The target is a response regulator receiver protein from Chthoniobacter.

Target sequence: MNTNSEHGGRLKVLVVDDEPTILFTLKRILEHAGYEVHTAQSGREGWQTFQQGQWDLVTLDRSMPEMNGEEVAAEIRRVAPKTPIVLITGFTGAVVRTWLFDAILGKPFRPAELLDHLRLVLAKYAQPTQRQVA

Starting nanobody, numbered sequentially along the chain: QVQLQESGGGLEQPGGSLRLSCATSGVFSILDTMGWYRQAPGKQRELVATFDPRGDTDYADFVEGRFTISRDNAKNTVYLQMNGLRPEDTAVYYCHARVREFGAREDEDYWGQGTQVTVSS

Computed backbone of the complex, before any changes:
């Protein structure tokens, strides 16, 4: 699949962030790029939503009350280890469990940076037997 | 920038065991692989074991099921459990990460300082 819109099926992205303005902005950027976007306003809601569907990629904010992005990622890895996870965070130096994530995007970011991260991560999962896709 | 520090090397007898640890710090933009390489005197550095974020592992043929790579994500620590050690396993063992840094166009390789493993003959 060369693009997420060319074949009539859109890739499904779950976006988890406890700030509604950030969720709205991320949703608009990703929908404009052709993704089917679903949002969750907390880590717990994100984890519940993840369990109720099939997802092509998840983006997580790190700092969320009660269940932070690293905790959500750990749960996802336990039940769906091949689901791509992108962490989006304003304080990259505080990320302790960096190996849970396929990519980490620092705030602030440009829309192109977000889209490039998703594209590169998704390309890895689209061709898991081609480690030399360069 | 990613930083790697190995520990756990030492002297062992044939058939013995060692557990190597690699403490990792720093962040990356995109992860490719992480794992272990080794370099014996007079030889080139060679892959021992790697994993990716999905948990897919790759082992060199010479490992023959004797070594196991694992990780503790809570501690950002990668392990190499080495069992059935042989004199030919004598080498400096390096922790390795291949990642893309923020703003970089390509993936880069990061190495620890190495830890010596010596298996007596």
């Amino acid at each position: 699949m060369n693009t997420n819109s060319e074949h009539g099926g859109r890739l499904k992205v779950l976006v988890v962030d406890d700030e509604p303005t950030i969720l709205f902005t991320l949703k608009r950027i990703l929908e404009h790029a052709g993704y089917e976007v679903h949002t969750a306003q907390s880590g717990r809601e994100g984890w519940q939503t993840f369990q109720q569907g099939q997802w092509d990629l998840v983006t997580l904010d790190r700092s969320m009350p009660e269940m932070n992005g690293e905790e959500v990622a750990a749960e996802i890895r336990r039940v769906a280890p091949k689901t791509p996870i992108v962490l989006i965070t304003g304080f990259t130096g505080a990320v302790v469990r960096t190996w849970l994530f396929d990519a980490i995007l620092g705030k602030p970011f440009r829309p192109a940076e977000l889209l490039d991260h998703l594209r590169l991560v998704l390309a890895k999962y689209a061709q898991p037997t081609q480690r030399q896709v360069a | 920038q990613v930083q790697l520090q190995e520990s756990g090397g030492g002297l062992e007898q044939p058939g013995g065991s060692l557990r190597l640890s690699c403490a990792t710090s720093g962040v990356f933009s995109i992860l490719d692989t992480m794992g272990w390489y080794r370099q014996a005197p007079g030889k080139q550095r060679e892959l021992v074991a790697t994993f990716d974020p999905r948990g897919d592992t790759d082992y060199a043929d010479f490992v023959e099921g004797r070594f196991t790579i694992s990780r503790d994500n809570a501690k950002n620590t990668v392990y190499l459990q080495m069992n059935g050690l042989r004199p030919e396993d004598t080498a400096v063992y390096y922790c390795h990460a291949r990642v893309r840094e923020f703003g970089a166009r390509e993936d880069e390789d990061y190495w620890g300082q190495g830890t010596q493993v010596t298996v007596s003959s």

Every structure here is a prediction, and each verdict on binding is computed from those structures rather than measured.

## Positions 26 and 30

Does G to E at position 26, with I to T at position 30, make the binder stick better? No, predicted binding is far worse.

Both sit in the binder's CDR1 loop, where G26 grazes the target's T98 and I30 rests against its A103 and L120. The variant cannot be placed reliably on the target. A polar threonine may suit that hydrophobic patch poorly, or glutamate may restrict the loop.

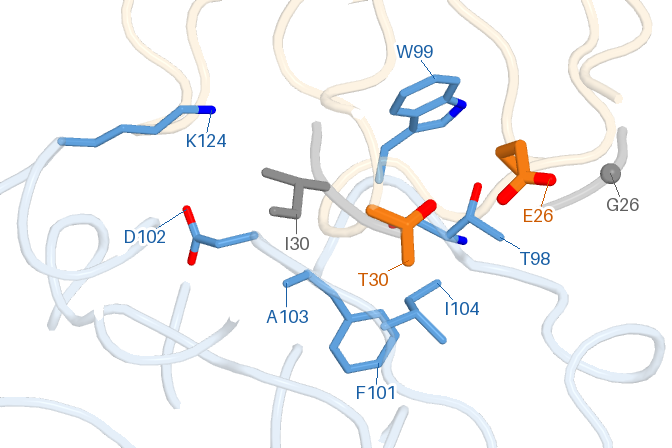
G to E at position 26 and I to T at position 30, overlaid on the earlier pose, with old side chains gray, new ones orange and target residues, including T98 and A103, blue. In every panel, a dashed line is a polar contact in that particular model; the text goes by what most predictions agree on, which may be fewer bonds.

## Positions 28 and 100

Would one expect weaker binding from F to L at position 28 and R to K at position 100? Yes, much weaker binding is predicted.

The binder's F28, in CDR1, lies against the target's T98, W99 and I104, while R100, in CDR3, only brushes target L120. No dependable pose emerges afterward. Losing the aromatic ring seems the likelier cause, but neither substitution is tested alone.

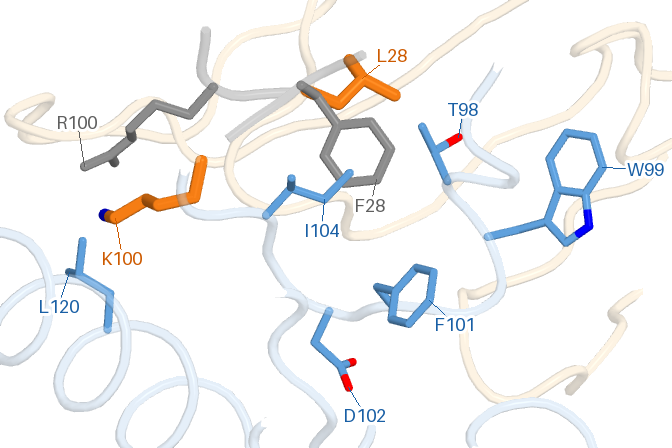
F to L at position 28 and R to K at position 100, with target W99, I104 and L120.

## Position 27

Is V to I at position 27 a downgrade? No, it is predicted to be a lateral move.

This CDR1 valine contacts the target's V95, and the larger isoleucine also reaches T92 and I104. The added contacts bring no clear benefit, so the starting sequence remains the best design so far.

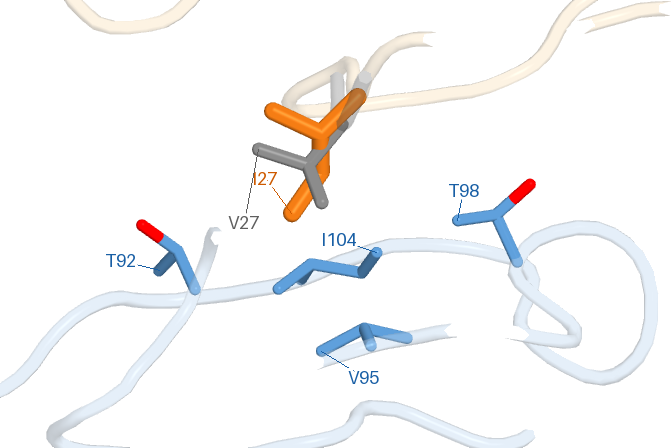
V to I at position 27, with target T92, V95 and I104.

## Positions 31 and 34

Are L to I at position 31 and M to I at position 34 harmful to binding? No, the pair is predicted to help.

In CDR1, binder residue 31 keeps its backbone hydrogen bonds to the target's D102 and K124, while its packing spreads from W99 to include T98, F101, D102 and I104. Residue 34 stays against target W99, whose backbone gains a hydrogen bond from the binder's R71. The isoleucines may fit this largely hydrophobic surface more snugly, and both are carried forward.

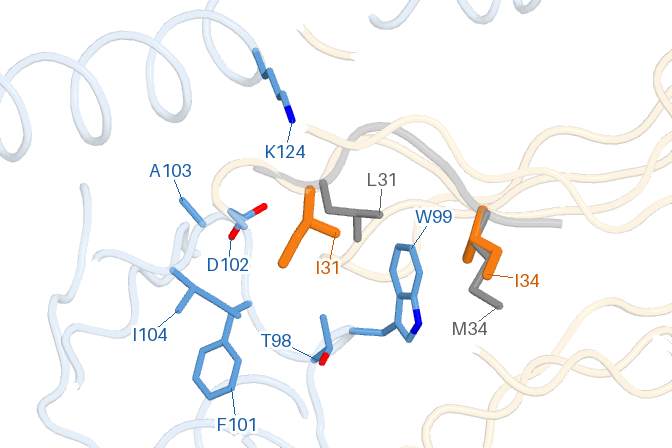
L to I at position 31 and M to I at position 34, with target W99, F101 and D102.

## Positions 30 and 32

How do I to V at position 30 and D to A at position 32 affect recognition of the target? Predicted recognition suffers badly.

Both CDR1 side chains shrink. Residue 30 keeps the target's L120 but loses H117, and residue 32 now only skims its K124. The binder's I31 also loses target F101 and I104. Reduced packing and the removal of a negative charge near lysine could both contribute.

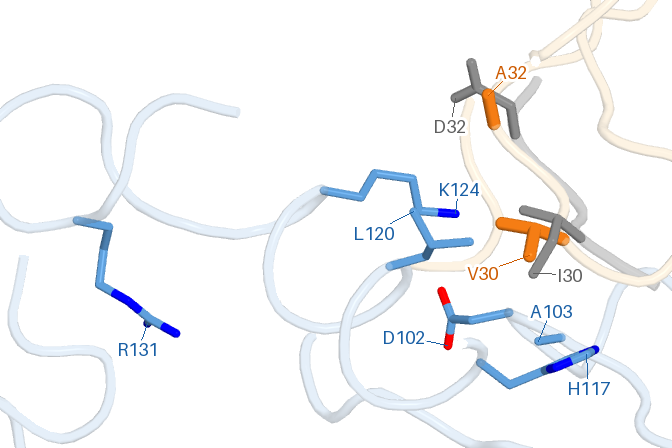
I to V at position 30 and D to A at position 32, with target H117, L120 and K124.

## Isoleucine at position 29

Does S to I at position 29 tighten binding? No, it makes modelled binding far worse.

The binder's S29 ties CDR1 to the target's strand residue I104 through a hydrogen bond between backbones. Isoleucine loses that bond and makes only glancing contacts, suggesting that its branched side chain holds the backbones apart.

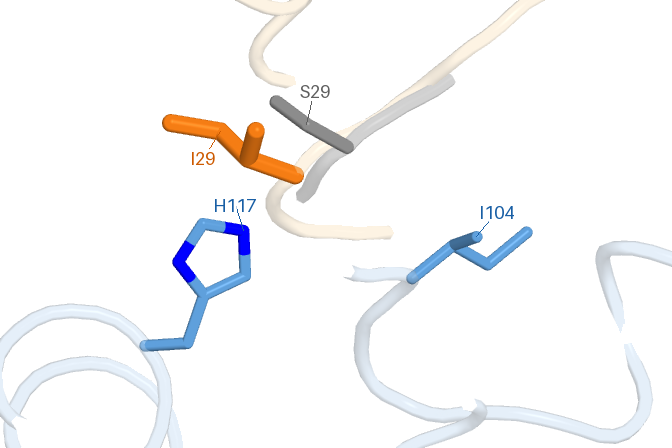
S to I at position 29, with target I104 and H117.

## Glycine at position 29

Should we anticipate weaker binding from S to G at position 29? No, better binding is predicted.

Glycine preserves the backbone bond to target I104. Next door, the binder's F28 trades the target's T98 for I104 and G106. Having no side chain may let the loop settle against the strand more easily. G29 joins the best design so far.

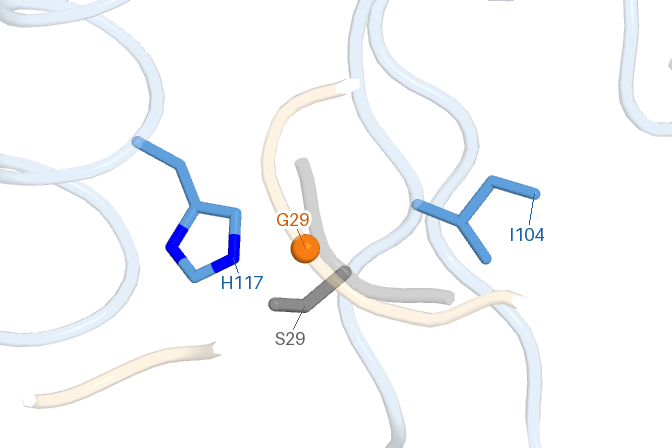
S to G at position 29, with target I104 and H117.

## Positions 31 and 52

Should I to M at position 31, with D to R at position 52, count as a downgrade? Yes, it is a predicted downgrade.

In CDR2, D52 forms a salt bridge with the target's R131, whereas arginine carries the same charge as that partner and finds no lasting contact. The binder's M31 keeps its backbone bond to target D102 but loses I104. The whole binder shifts and its P53 loses contacts, so blame is hard to assign.

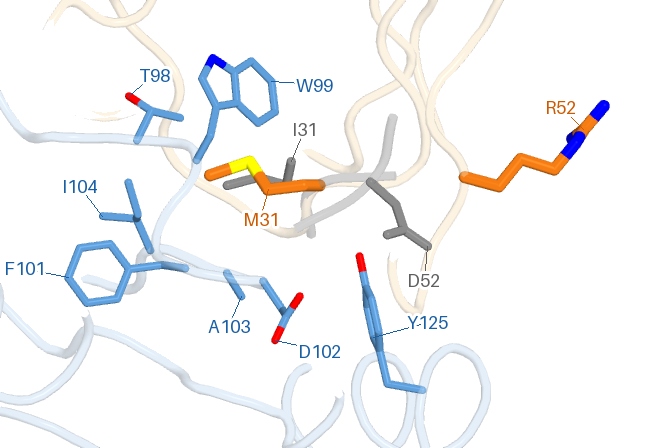
I to M at position 31 and D to R at position 52, with target W99, D102 and Y125.

## Positions 32 and 53

Are D to Y at position 32 and P to D at position 53 deleterious? Yes, severely so in the prediction.

The binder's P53, in CDR2, nestles against the target's F101 and D102, and its backbone hydrogen-bonds to R77. Binder D32 lightly touches target K124. The variant's placement is uncertain, but an aspartate near D102 could be repelled, and tyrosine may be too bulky.

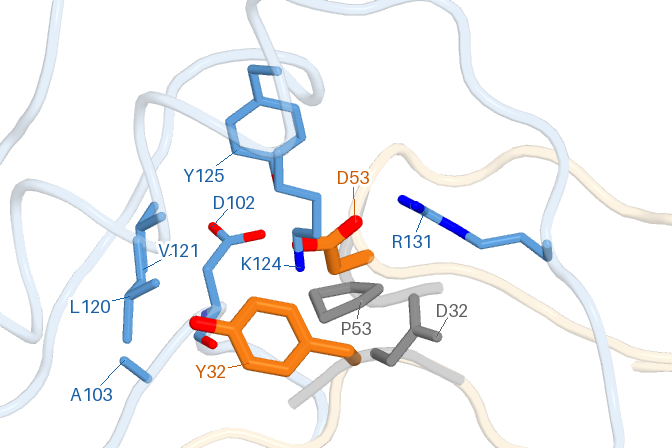
D to Y at position 32 and P to D at position 53, overlaid on the earlier pose, with target D102 and K124.

## Positions 29 and 34

What happens to recognition with G to I at position 29 and I to M at position 34? It is predicted to fall sharply.

These binder positions normally meet the target's I104 and W99, respectively, but now no trustworthy complex forms in the model. Isoleucine at 29 is the main suspect, since it does great damage alone, while the starting design accommodates M34.

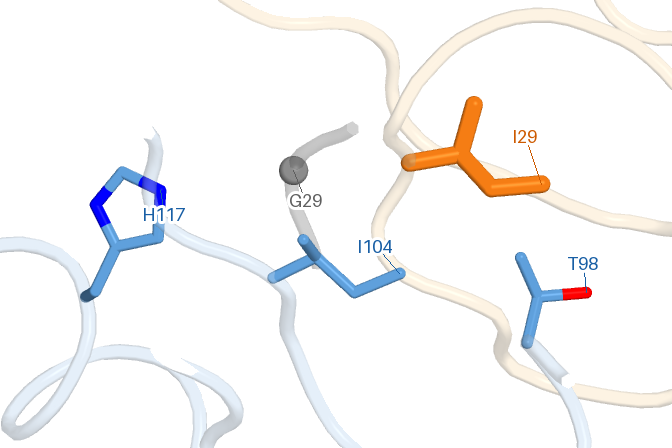
G to I at position 29, with target T98, I104 and H117.

## Positions 29 and 31

Does G to I at position 29, with I to L at position 31, improve the binder's grip? No, the computed grip is far weaker.

Beforehand, these residues bond to the backbone of target I104 and D102, respectively. The variant has no reliable placement. Leucine at 31 supports its bond in the starting design, which again points toward crowding at 29.

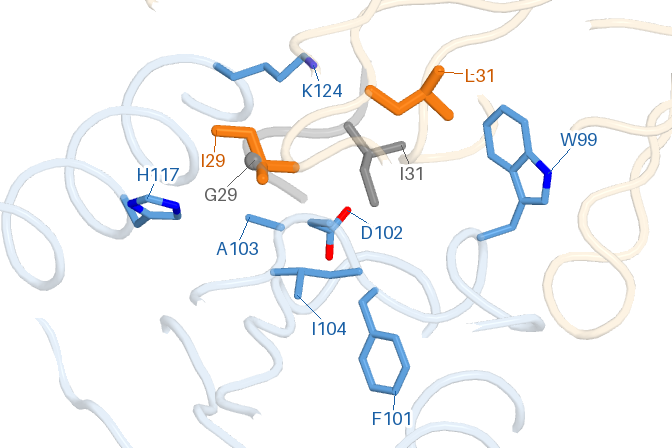
G to I at position 29 and I to L at position 31, with target D102 and I104.

## Positions 29 and 102

Would G to T at position 29 and F to Y at position 102 be expected to weaken binding? Yes, a large loss is predicted.

Threonine retains the backbone bond to target I104 and touches H117, but the binder's F28 loses target I104 and G106. In CDR3, tyrosine stays against the target's E113 and H117 and hydrogen-bonds to D116. A branched residue at 29 may displace its neighbour, though tyrosine could share the blame.

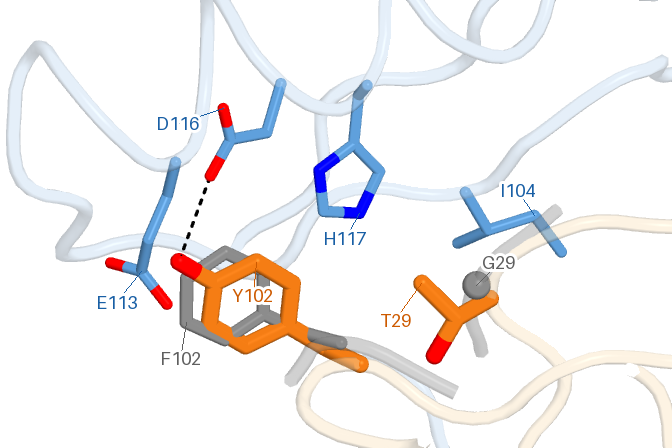
G to T at position 29 and F to Y at position 102, with target I104, D116 and H117.

## Positions 28 and 30

Is F to Y at position 28, with I to V at position 30, a step down? Yes, a steep one is predicted.

The binder's F28 sits against target I104 and G106, and its I30 against the helix residues H117, L120 and V121. With no credible pose for the variant, explanations are tentative: the new hydroxyl may be awkward to bury, and valine may be too short.

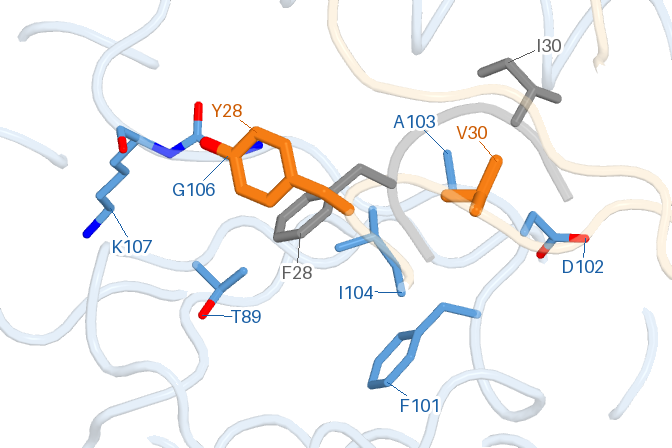
F to Y at position 28 and I to V at position 30, overlaid on the earlier pose, with target A103, I104 and G106.

## Positions 102 and 103

Do F to L at position 102 and G to Y at position 103 hurt binding? No, they are modelled as advantageous.

In CDR3, leucine keeps the target's D116 and H117 and exchanges E113 for L120. Where glycine has no stable contact, tyrosine covers target E113 and hydrogen-bonds to D116. The two appear to share the helix surface effectively, and both enter the best design so far.

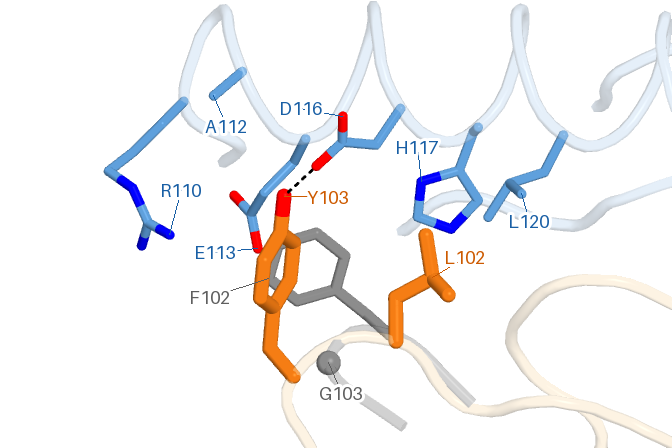
F to L at position 102 and G to Y at position 103, with target E113, D116 and L120.

## Positions 29 and 34 revisited

How does recognition respond to G to I at position 29 and I to L at position 34? It deteriorates greatly in the prediction.

The binder's G29 bonds to target I104 and its I34 leans on target W99, but the variant cannot be positioned with confidence. This matches every other design with isoleucine at 29, so it reveals little about leucine at 34.

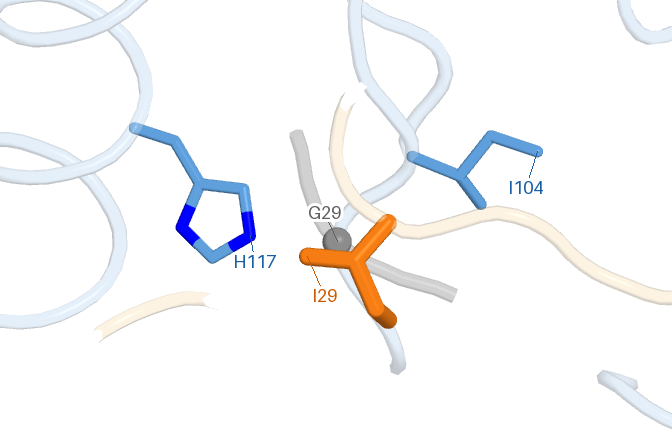
G to I at position 29, with target I104 and H117.

## Positions 32 and 53 revisited

Do D to N at position 32 and P to N at position 53 help the binder stick? No, predicted binding is much poorer.

The binder's D32 grazes target K124, while its P53 engages R77, F101 and D102. No convincing pose survives the substitutions. Asparagine is neutral, so repulsion cannot explain both failures here. Proline's rigid ring or the charge at 32 may be what matters.

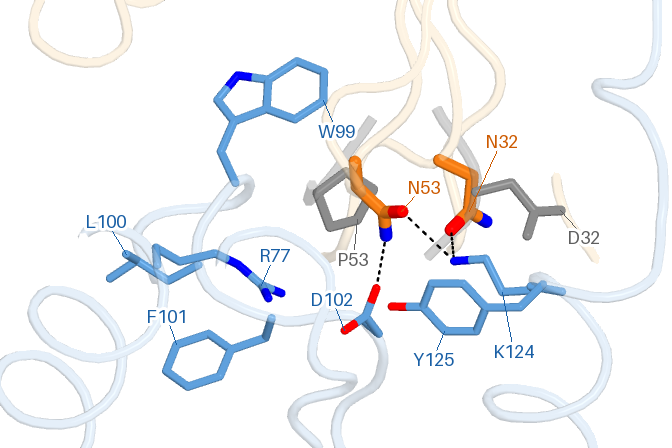
D to N at position 32 and P to N at position 53, with target R77, D102 and K124.

## Position 99

Would one anticipate poorer binding with V to S at position 99? Yes, weaker binding is expected.

The binder's V99, in CDR3, presses against the target's W99. Small, polar serine keeps no consistent contact, probably leaving the tryptophan less well covered. Valine stays.

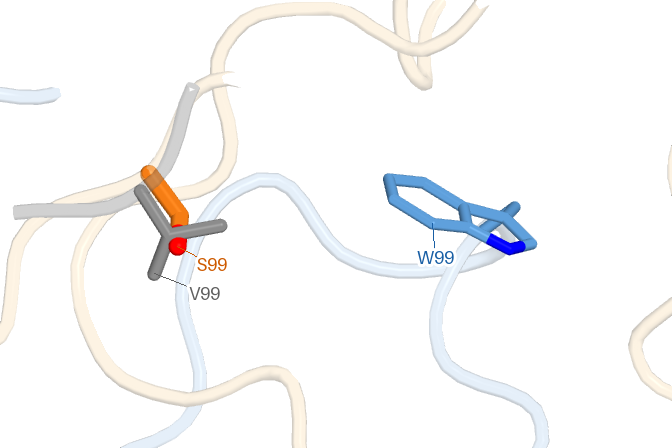
V to S at binder position 99, with target W99.

## What the predictions favor

The best design overall carries S to G at position 29, L to I at 31, M to I at 34, F to L at 102 and G to Y at 103. It is predicted to bind far better than the start, with a confidently modelled interface.

Its sequence: QVQLQESGGGLEQPGGSLRLSCATSGVFGIIDTIGWYRQAPGKQRELVATFDPRGDTDYADFVEGRFTISRDNAKNTVYLQMNGLRPEDTAVYYCHARVRELYAREDEDYWGQGTQVTVSS

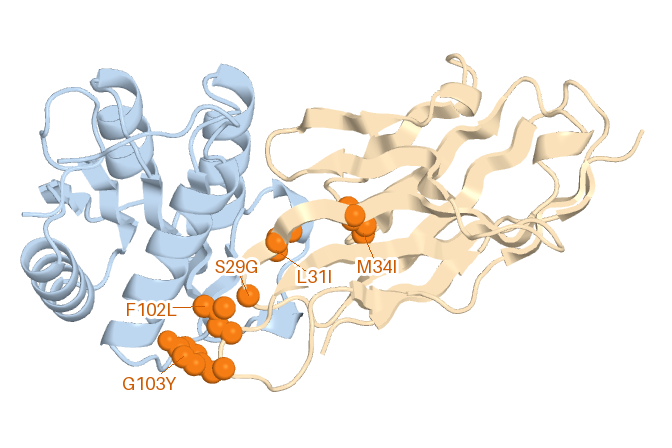
The final complex, with the target pale blue, the binder pale orange and side chains that differ from the start as orange spheres.

The predictions favor a CDR1 whose backbone bonds to the target's I104 and D102 through binder positions 29 and 31. Glycine does best among the residues tried at 29, flanked by aromatic F28 and hydrophobic I30. The target's W99 appears to want nonpolar company, supplied by the binder's I31, I34 and V99. The target helix from E113 to L120 suits the binder's L102 and Y103 together, combining packing with a hydrogen bond.

The clearest things to avoid are isoleucine at binder position 29 and serine at 99, each unfavorable alone. Paired substitutions suggest, less directly, avoiding threonine at 29 or a smaller residue at 30, and keeping the binder's F28, acidic D32 and D52, and rigid P53.